Target, a peroxidase-related enzyme from Actinomycetes (possibly one domain of it): MRLEVLERGHKLPARLFIRLSELLSRQGMDNVALTAMHRPDFWGRPFFALGTQVLRGPSYWTVGEREYLAMLVSRFNDCPFCVRAHTETTRIEARGEVAVDDPSVIRPELAAVIPLLEKLSKDPASCGPADVDAARQAGVPEEAIVDALHVGFLFNTVNRMANAFDWTWESEEQVRVAAKVIHRVKYRLPGFTLR

Starting design, a 92-residue minibinder: SEEAEKELEEIDREFGELEKQALDVLELIEEDKKNGASDEIIEMRAEALKKLGIQMLYLIVRAAKVFGNDASDEEIKLFINVIIEAVDEKRN

Modelled complex:
């Protein structure tokens, strides 16, 4: 990463957790987890709790659909780390309702919120009533539009931090392992290692 | 405090001993798979690795307690299951 303290600035409980994880996975701890565990009162508990709620909590959108939106927002923001991560999590979580390589499979309601999230990411100052009206006209409930905007908020924040800190994957195996862990823990970090 | 730092040093030492044993068991699993050892032998080693991983998790919990952070039973159970699943994947 661009800042060395994000890799070597951890307290002992976090360092021991990193060692256990690396031993069992045979992979380096990923850069987003290292960053979160460096400032747990900001990145760790509060931000990952928000992420768990947005990506795994109750929603109009399936878990696979939300991971797919995360992948697309990450493309809109030119965040290669997050594109790669959420391509893999989309493959794990989807049940046929989305496909990473085939945008034609998605339901019309999901297709209708994508332009809103693209504008939110690339030109937020131009967001207006017409952008919301398009989703309404496709039959998307207002609560579902709010849910999609929460995904947009989360990944507009994460993508910028990923690029600012220079988050990178060491290998394809590292990203596959990380995506499996996310599937198992549903974006929950070990709060007891977080100070 | 001096007591807290001494406790953390002891935890780190104990963790290092378990880590070494876990690495040895991991290498034995890889050797057994290459040599076509029985499923019973590989399963016995996987169970040993699970126990070592769980012991290491409890040392992390003990270290966190020195920092004033208690692990909930739910958190401990979650990460025990993560350890079990990770070890089961290495068996195959």

The site was a largely nonpolar patch comprising target P13, L16, F17, L20, L23 and L24, together with V185 and the loop bearing F192. Basic target residues, including R19, R184 and R188, bordered it, and three binder helices lay against it. All structures and binding outcomes below were computed from models, not measured. Target residues are labeled as such; all others belong to the binder.

## Round 1

A63K/D70N/A71L/E89D was expected to hurt binding severely. In helix 2, A63 had touched target P13, whereas lysine also reached target L12 and L16 and hydrogen-bonded to the target K11 backbone. Meanwhile, L8 left target L12 and D12 lost its salt bridge to target R19, suggesting that the longer side chain displaced helix 1. The other replacements changed less, but could not be ruled out.

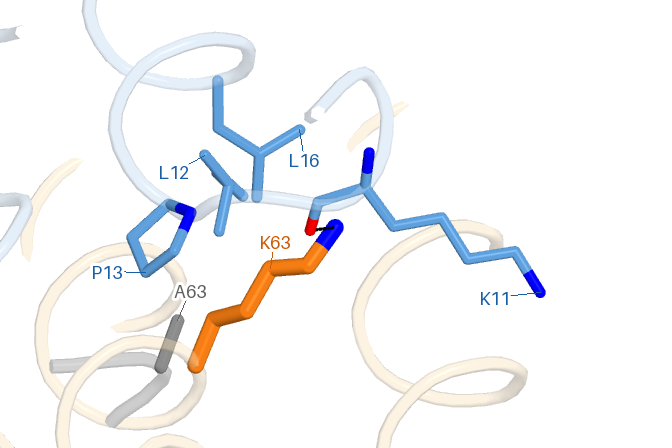
A63K beside target K11, L12, P13 and L16, with the old side chain gray, the new one orange and target residues blue. Throughout, dashed lines are the polar contacts of just the one model drawn; the text counts only contacts that most of the models share.

## Round 2

L8M/E85Q left predicted binding about the same, and the starting design remained the current lead. Methionine covered target L12 as leucine had. In helix 3, glutamine exchanged a salt bridge to target R184 for a hydrogen bond, so the charge appeared dispensable.

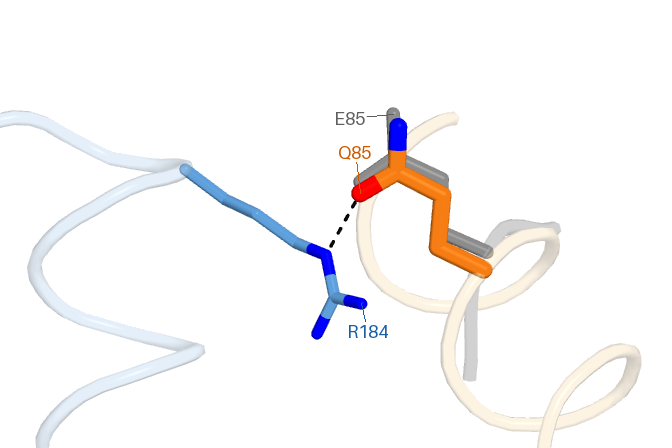
E85Q with target R184.

## Round 3

I60L/A64I was expected to be a weaker binder and was dropped. In helix 2, leucine gained target P13 but lost target L20 and F192, while I64 kept target F192 and lost target P13. Neighboring V61 and A63 also lost contacts, perhaps because the new shapes fitted this close-packed region poorly.

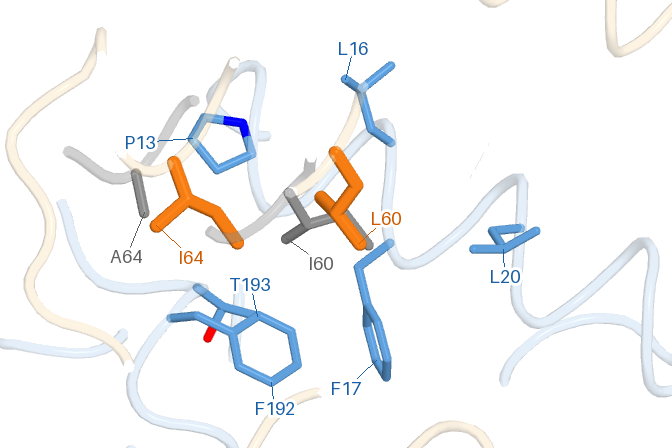
I60L/A64I among target P13, L16, F17, L20, F192 and T193.

## Round 4

L8W/F67Y was expected neither to help nor to hurt, and was not kept. Tryptophan extended from target L12 to P13, but tyrosine did not maintain the contacts of F67 with target K11, P13 and R195. Either the effects offset each other or both positions mattered little.

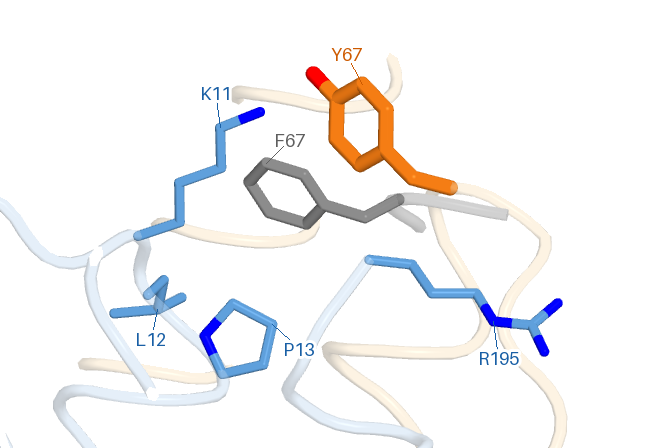
F67Y near target K11, L12, P13 and R195.

## Round 5

L23P/E89L was about as likely to bind as the current lead, by the model, and was set aside. Proline, although usually disruptive in a helix, still touched target L23. L89 gave up the salt bridge to target R184, which therefore seemed nonessential.

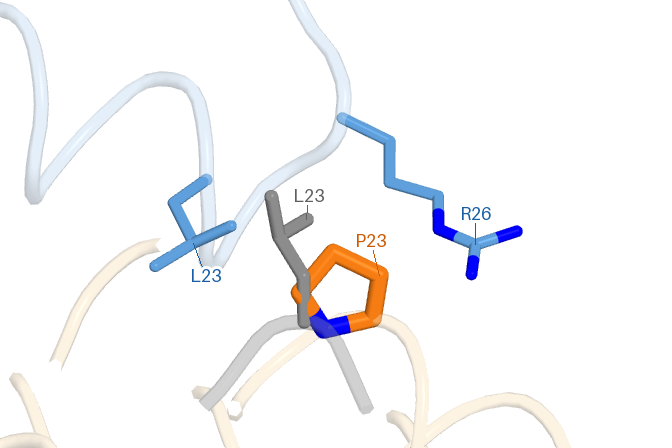
Binder L23P beside target L23 and R26.

## Round 6

I60T/F79W was expected to be a stronger binder and became the current lead. In helix 3, tryptophan retained target F17, V185 and P190, exchanging target F192 for V181. Threonine lost target L20 and gained target P13. The larger indole ring plausibly filled the nonpolar space between target helices better, although this round did not separate the replacements.

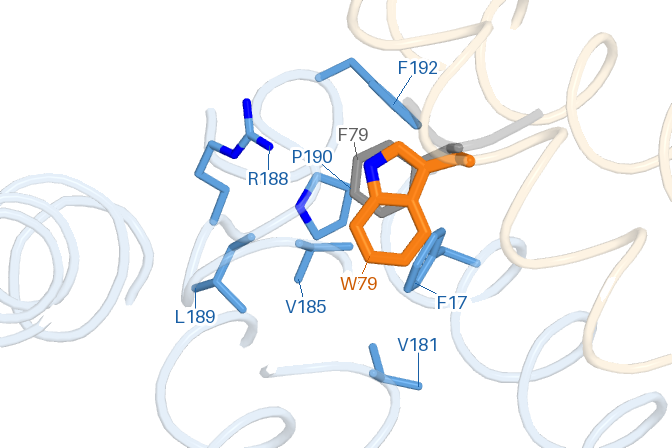
F79W among target F17, V181, V185, R188, L189, P190 and F192.

## Round 7

E75K/E85M made little difference to predicted binding and was not retained. In helix 3, K75 lost the hydrogen bond to the target G191 backbone and only grazed target F192. Methionine lay against target R184 without a salt bridge. A new hydrogen bond from N69 to the target F192 backbone may have compensated.

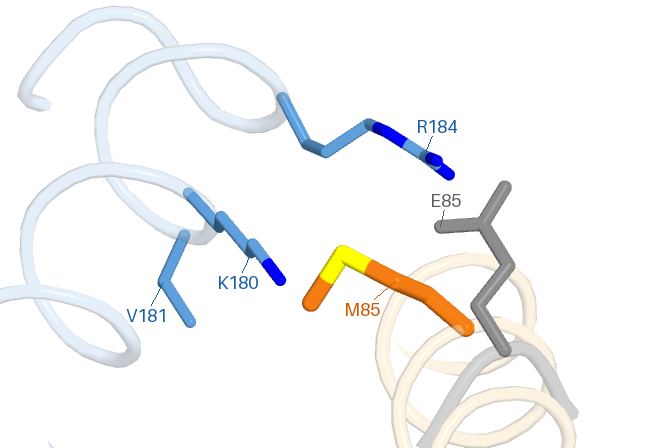
E85M near target K180, V181 and R184.

## Round 8

F15V/L23A/A63V/N69R was far less likely to bind, by the model, and was discarded. The smaller helix 1 residues lost most of their packing on target R19, L20 and L23. R69 left target F192 and R195 to pair with target D41, close to the like-charged target R45. V63 spread onto target L12 and L16 while L8 and D12 lost contacts, echoing round 1 and suggesting crowding at position 63.

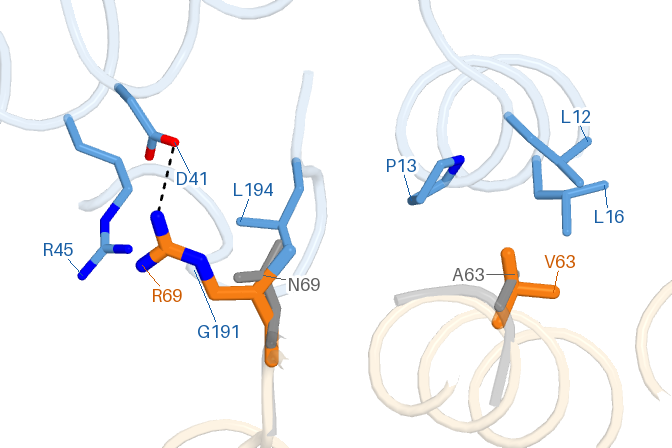
N69R and A63V with target L12, P13, L16, D41, R45, G191 and L194.

## Round 9

D12E/A46L/I83V/A86L was expected to help, and this design became the current lead. E12 preserved the contacts with target L12 and R19, V83 stayed on target L24, and L46 made no lasting contact. L86 packed against target L24, which alanine had only brushed. V87 also joined target L24, V82 reached target V181 and W79 reached target L189. Fuller nonpolar packing along helix 3 was a plausible explanation, though no replacement was isolated.

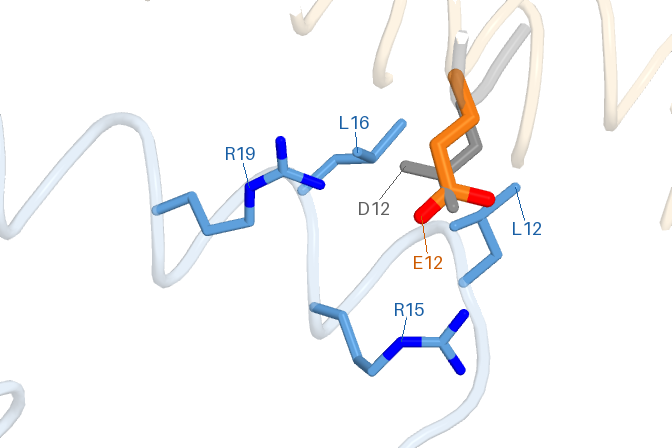
D12E with target L12, R15, L16 and R19.

## Round 10

L26N/L57I/L86F/E89K brought no clear predicted change and was not adopted. F86 extended from target L24 to S25, V177 and V181, while N26 largely released target L23 and I57 stayed on target L20. K89 traded salt bridges with target R176 and K180 for one with target E173. Gains and losses may have balanced.

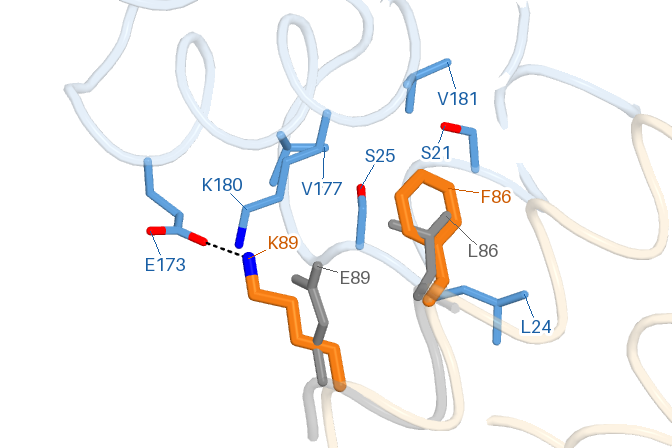
L86F/E89K among target S21, L24, S25, E173, V177, K180 and V181.

## Round 11

L23H/F67W/L86A/V87I was expected to hurt, so the current lead stood. H23, W67 and I87 kept their predecessors' partners. A86, however, scarcely reached target L24, and L49 lost that residue too. Together with rounds 9 and 10, this suggested that position 86 benefited from a large nonpolar side chain.

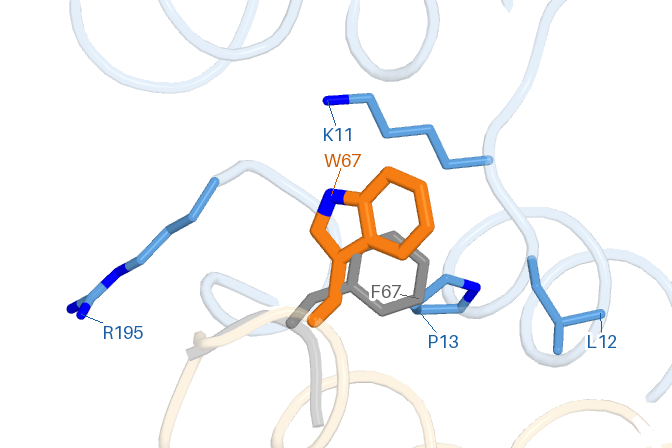
F67W near target K11, L12, P13 and R195.

## Round 12

F15Y/N69H/A71V/L78E was expected to be a weaker binder and was dropped. Y15 hydrogen-bonded to the backbone of target L16 and L20 but stopped packing on the latter. H69 moved from target F192 and R195 to L194, while V71 stayed on target F192. E78 exchanged packing on target R184 and V185 for a salt bridge with target R188. The new polar interactions may not have repaid the lost nonpolar contact.

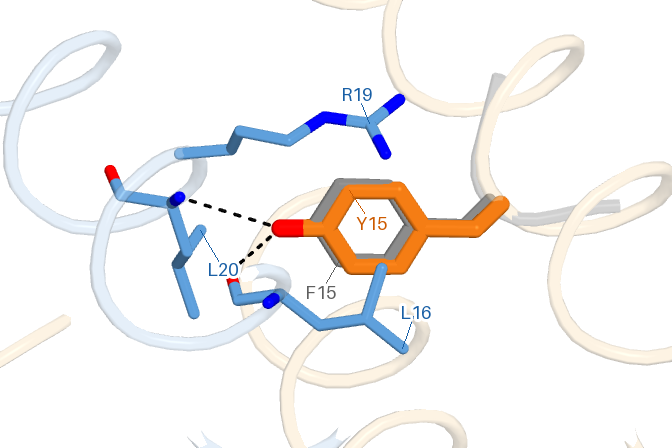
F15Y with target L16, R19 and L20.

## Round 13

T60V/F67M/E75I/V82I was less likely to bind, by the model, and was not kept. V60 lost target P13, M67 kept its partners, and I75 traded the target G191 hydrogen bond for packing on target P190. I82 withdrew from target V181 and R184, while W79 and V87 also lost contacts. A poorer fit of helix 3 was one possible cause.

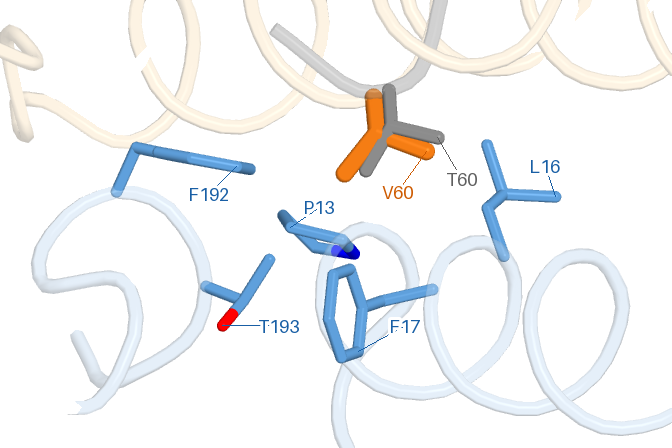
T60V among target P13, L16, F17, F192 and T193.

## Round 14

For F67Y/E85I, predicted binding was essentially unchanged, as was the current lead. This time tyrosine held target K11 and P13 and added target L12. Isoleucine packed on target R184, again suggesting that position 85 did not need a salt bridge.

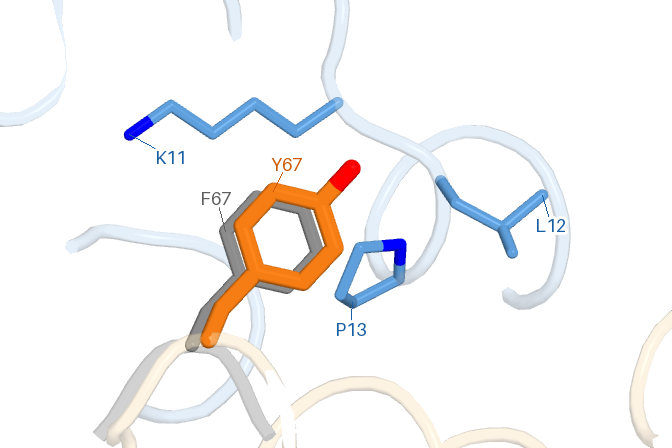
F67Y beside target K11, L12 and P13.

## Round 15

E19Y/V83F was expected to bind about as well as the current lead, which was retained. In helix 1, tyrosine packed on target R19 and L23 in place of a salt bridge. F83 extended from target L24 to F17, L20 and S21. With E12 also losing its salt bridge to target R19, the added packing may merely have offset the losses.

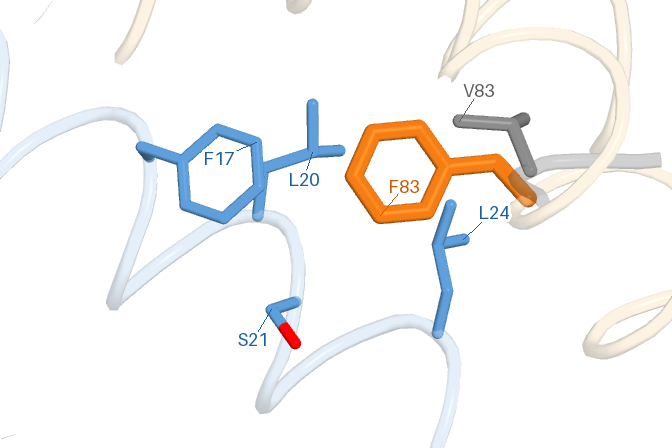
V83F among target F17, L20, S21 and L24.

## Round 16

T60I/F67Q had no appreciable predicted effect and was set aside. Isoleucine regained target L20, while glutamine kept target P13 but lost target K11. Tolerance of the reversion at position 60 pointed to W79 as the likelier source of the round 6 gain, although F67Q complicated the comparison.

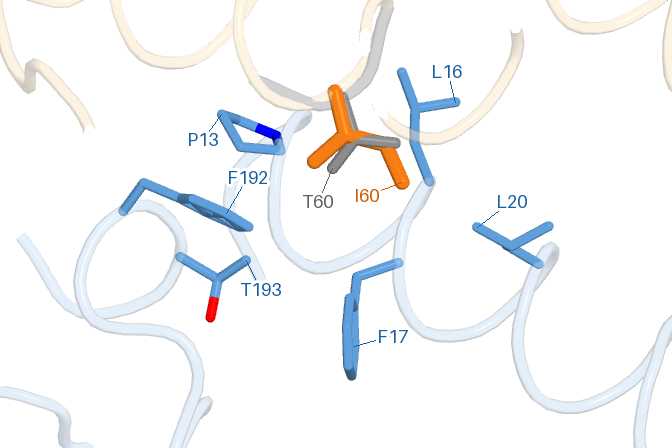
T60I among target P13, L16, F17, L20, F192 and T193.

## Round 17

F15V/V82L was neither more nor less likely to bind, by the model, and was not adopted. V15 retained only target L16, and L82 only target V181. New contacts from L78 and W79 to target R188 may have compensated. F15V alone therefore seemed unlikely to explain round 8.

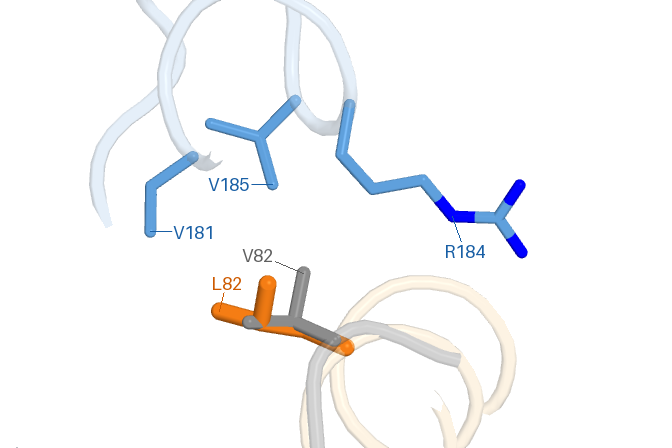
V82L near target V181, R184 and V185.

## Round 18

L59E/L78K was expected to hurt and was discarded. Position 59 only grazed target L16 before and after. K78 lost the packing on target R184 and V185 and placed a positive charge near target arginines. Since glutamate there had also accompanied a predicted decline, lost nonpolar contact seemed a better explanation than the sign of the charge.

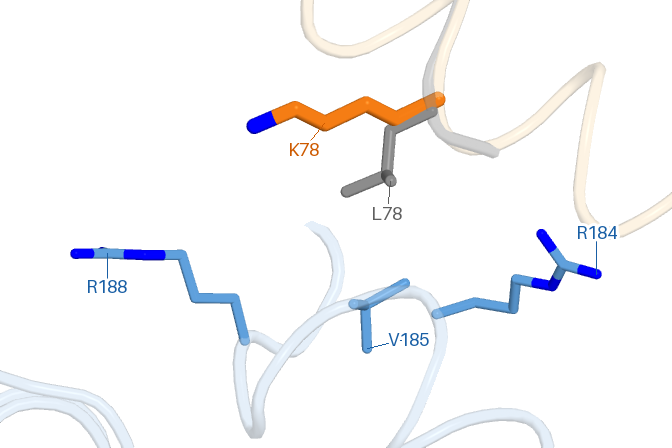
L78K near target R184, V185 and R188.

## Resulting design and site preferences

The best design came from round 9 and carried D12E/A46L/I60T/F79W/I83V/A86L. It was expected to be a far stronger binder than the starting design, and its interface was modeled with confidence.

Final sequence: SEEAEKELEEIEREFGELEKQALDVLELIEEDKKNGASDEIIEMRLEALKKLGIQMLYLTVRAAKVFGNDASDEEIKLWINVVIELVDEKRN

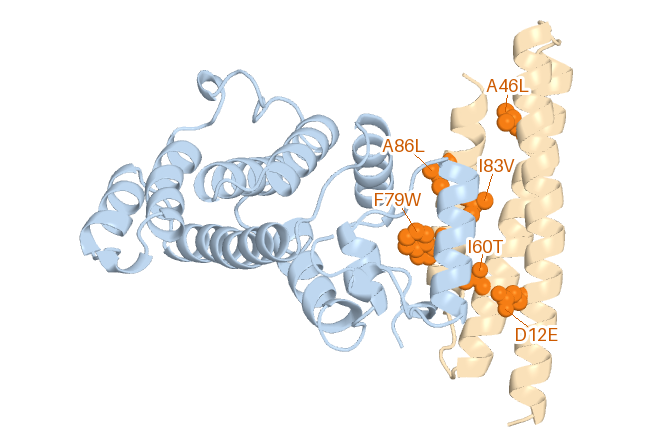
The final complex, with the target pale blue, the binder pale orange and side chains that differ from the start as orange spheres.

Although replacements were always tested in groups, the predictions favored nonpolar packing along helix 3: tryptophan at 79 against target F17, V181, V185 and the L189–F192 loop, leucine at 78 against target V185, and leucine or phenylalanine at 86 against target L24, supported by valines at 82, 83 and 87. In helix 2, they favored threonine or isoleucine at 60 and alanines at 63 and 64, close to target P13.

Helix 1 covered target L12, L16, L20 and L23 and paired acids with target R19, but tolerated several changes. Position 67 accepted varied side chains, and salt bridges from 85 and 89 appeared optional. The predictions argued against enlarging 63 or 64, charging 78 or shrinking 86, and more tentatively against replacing N69 beside target F192.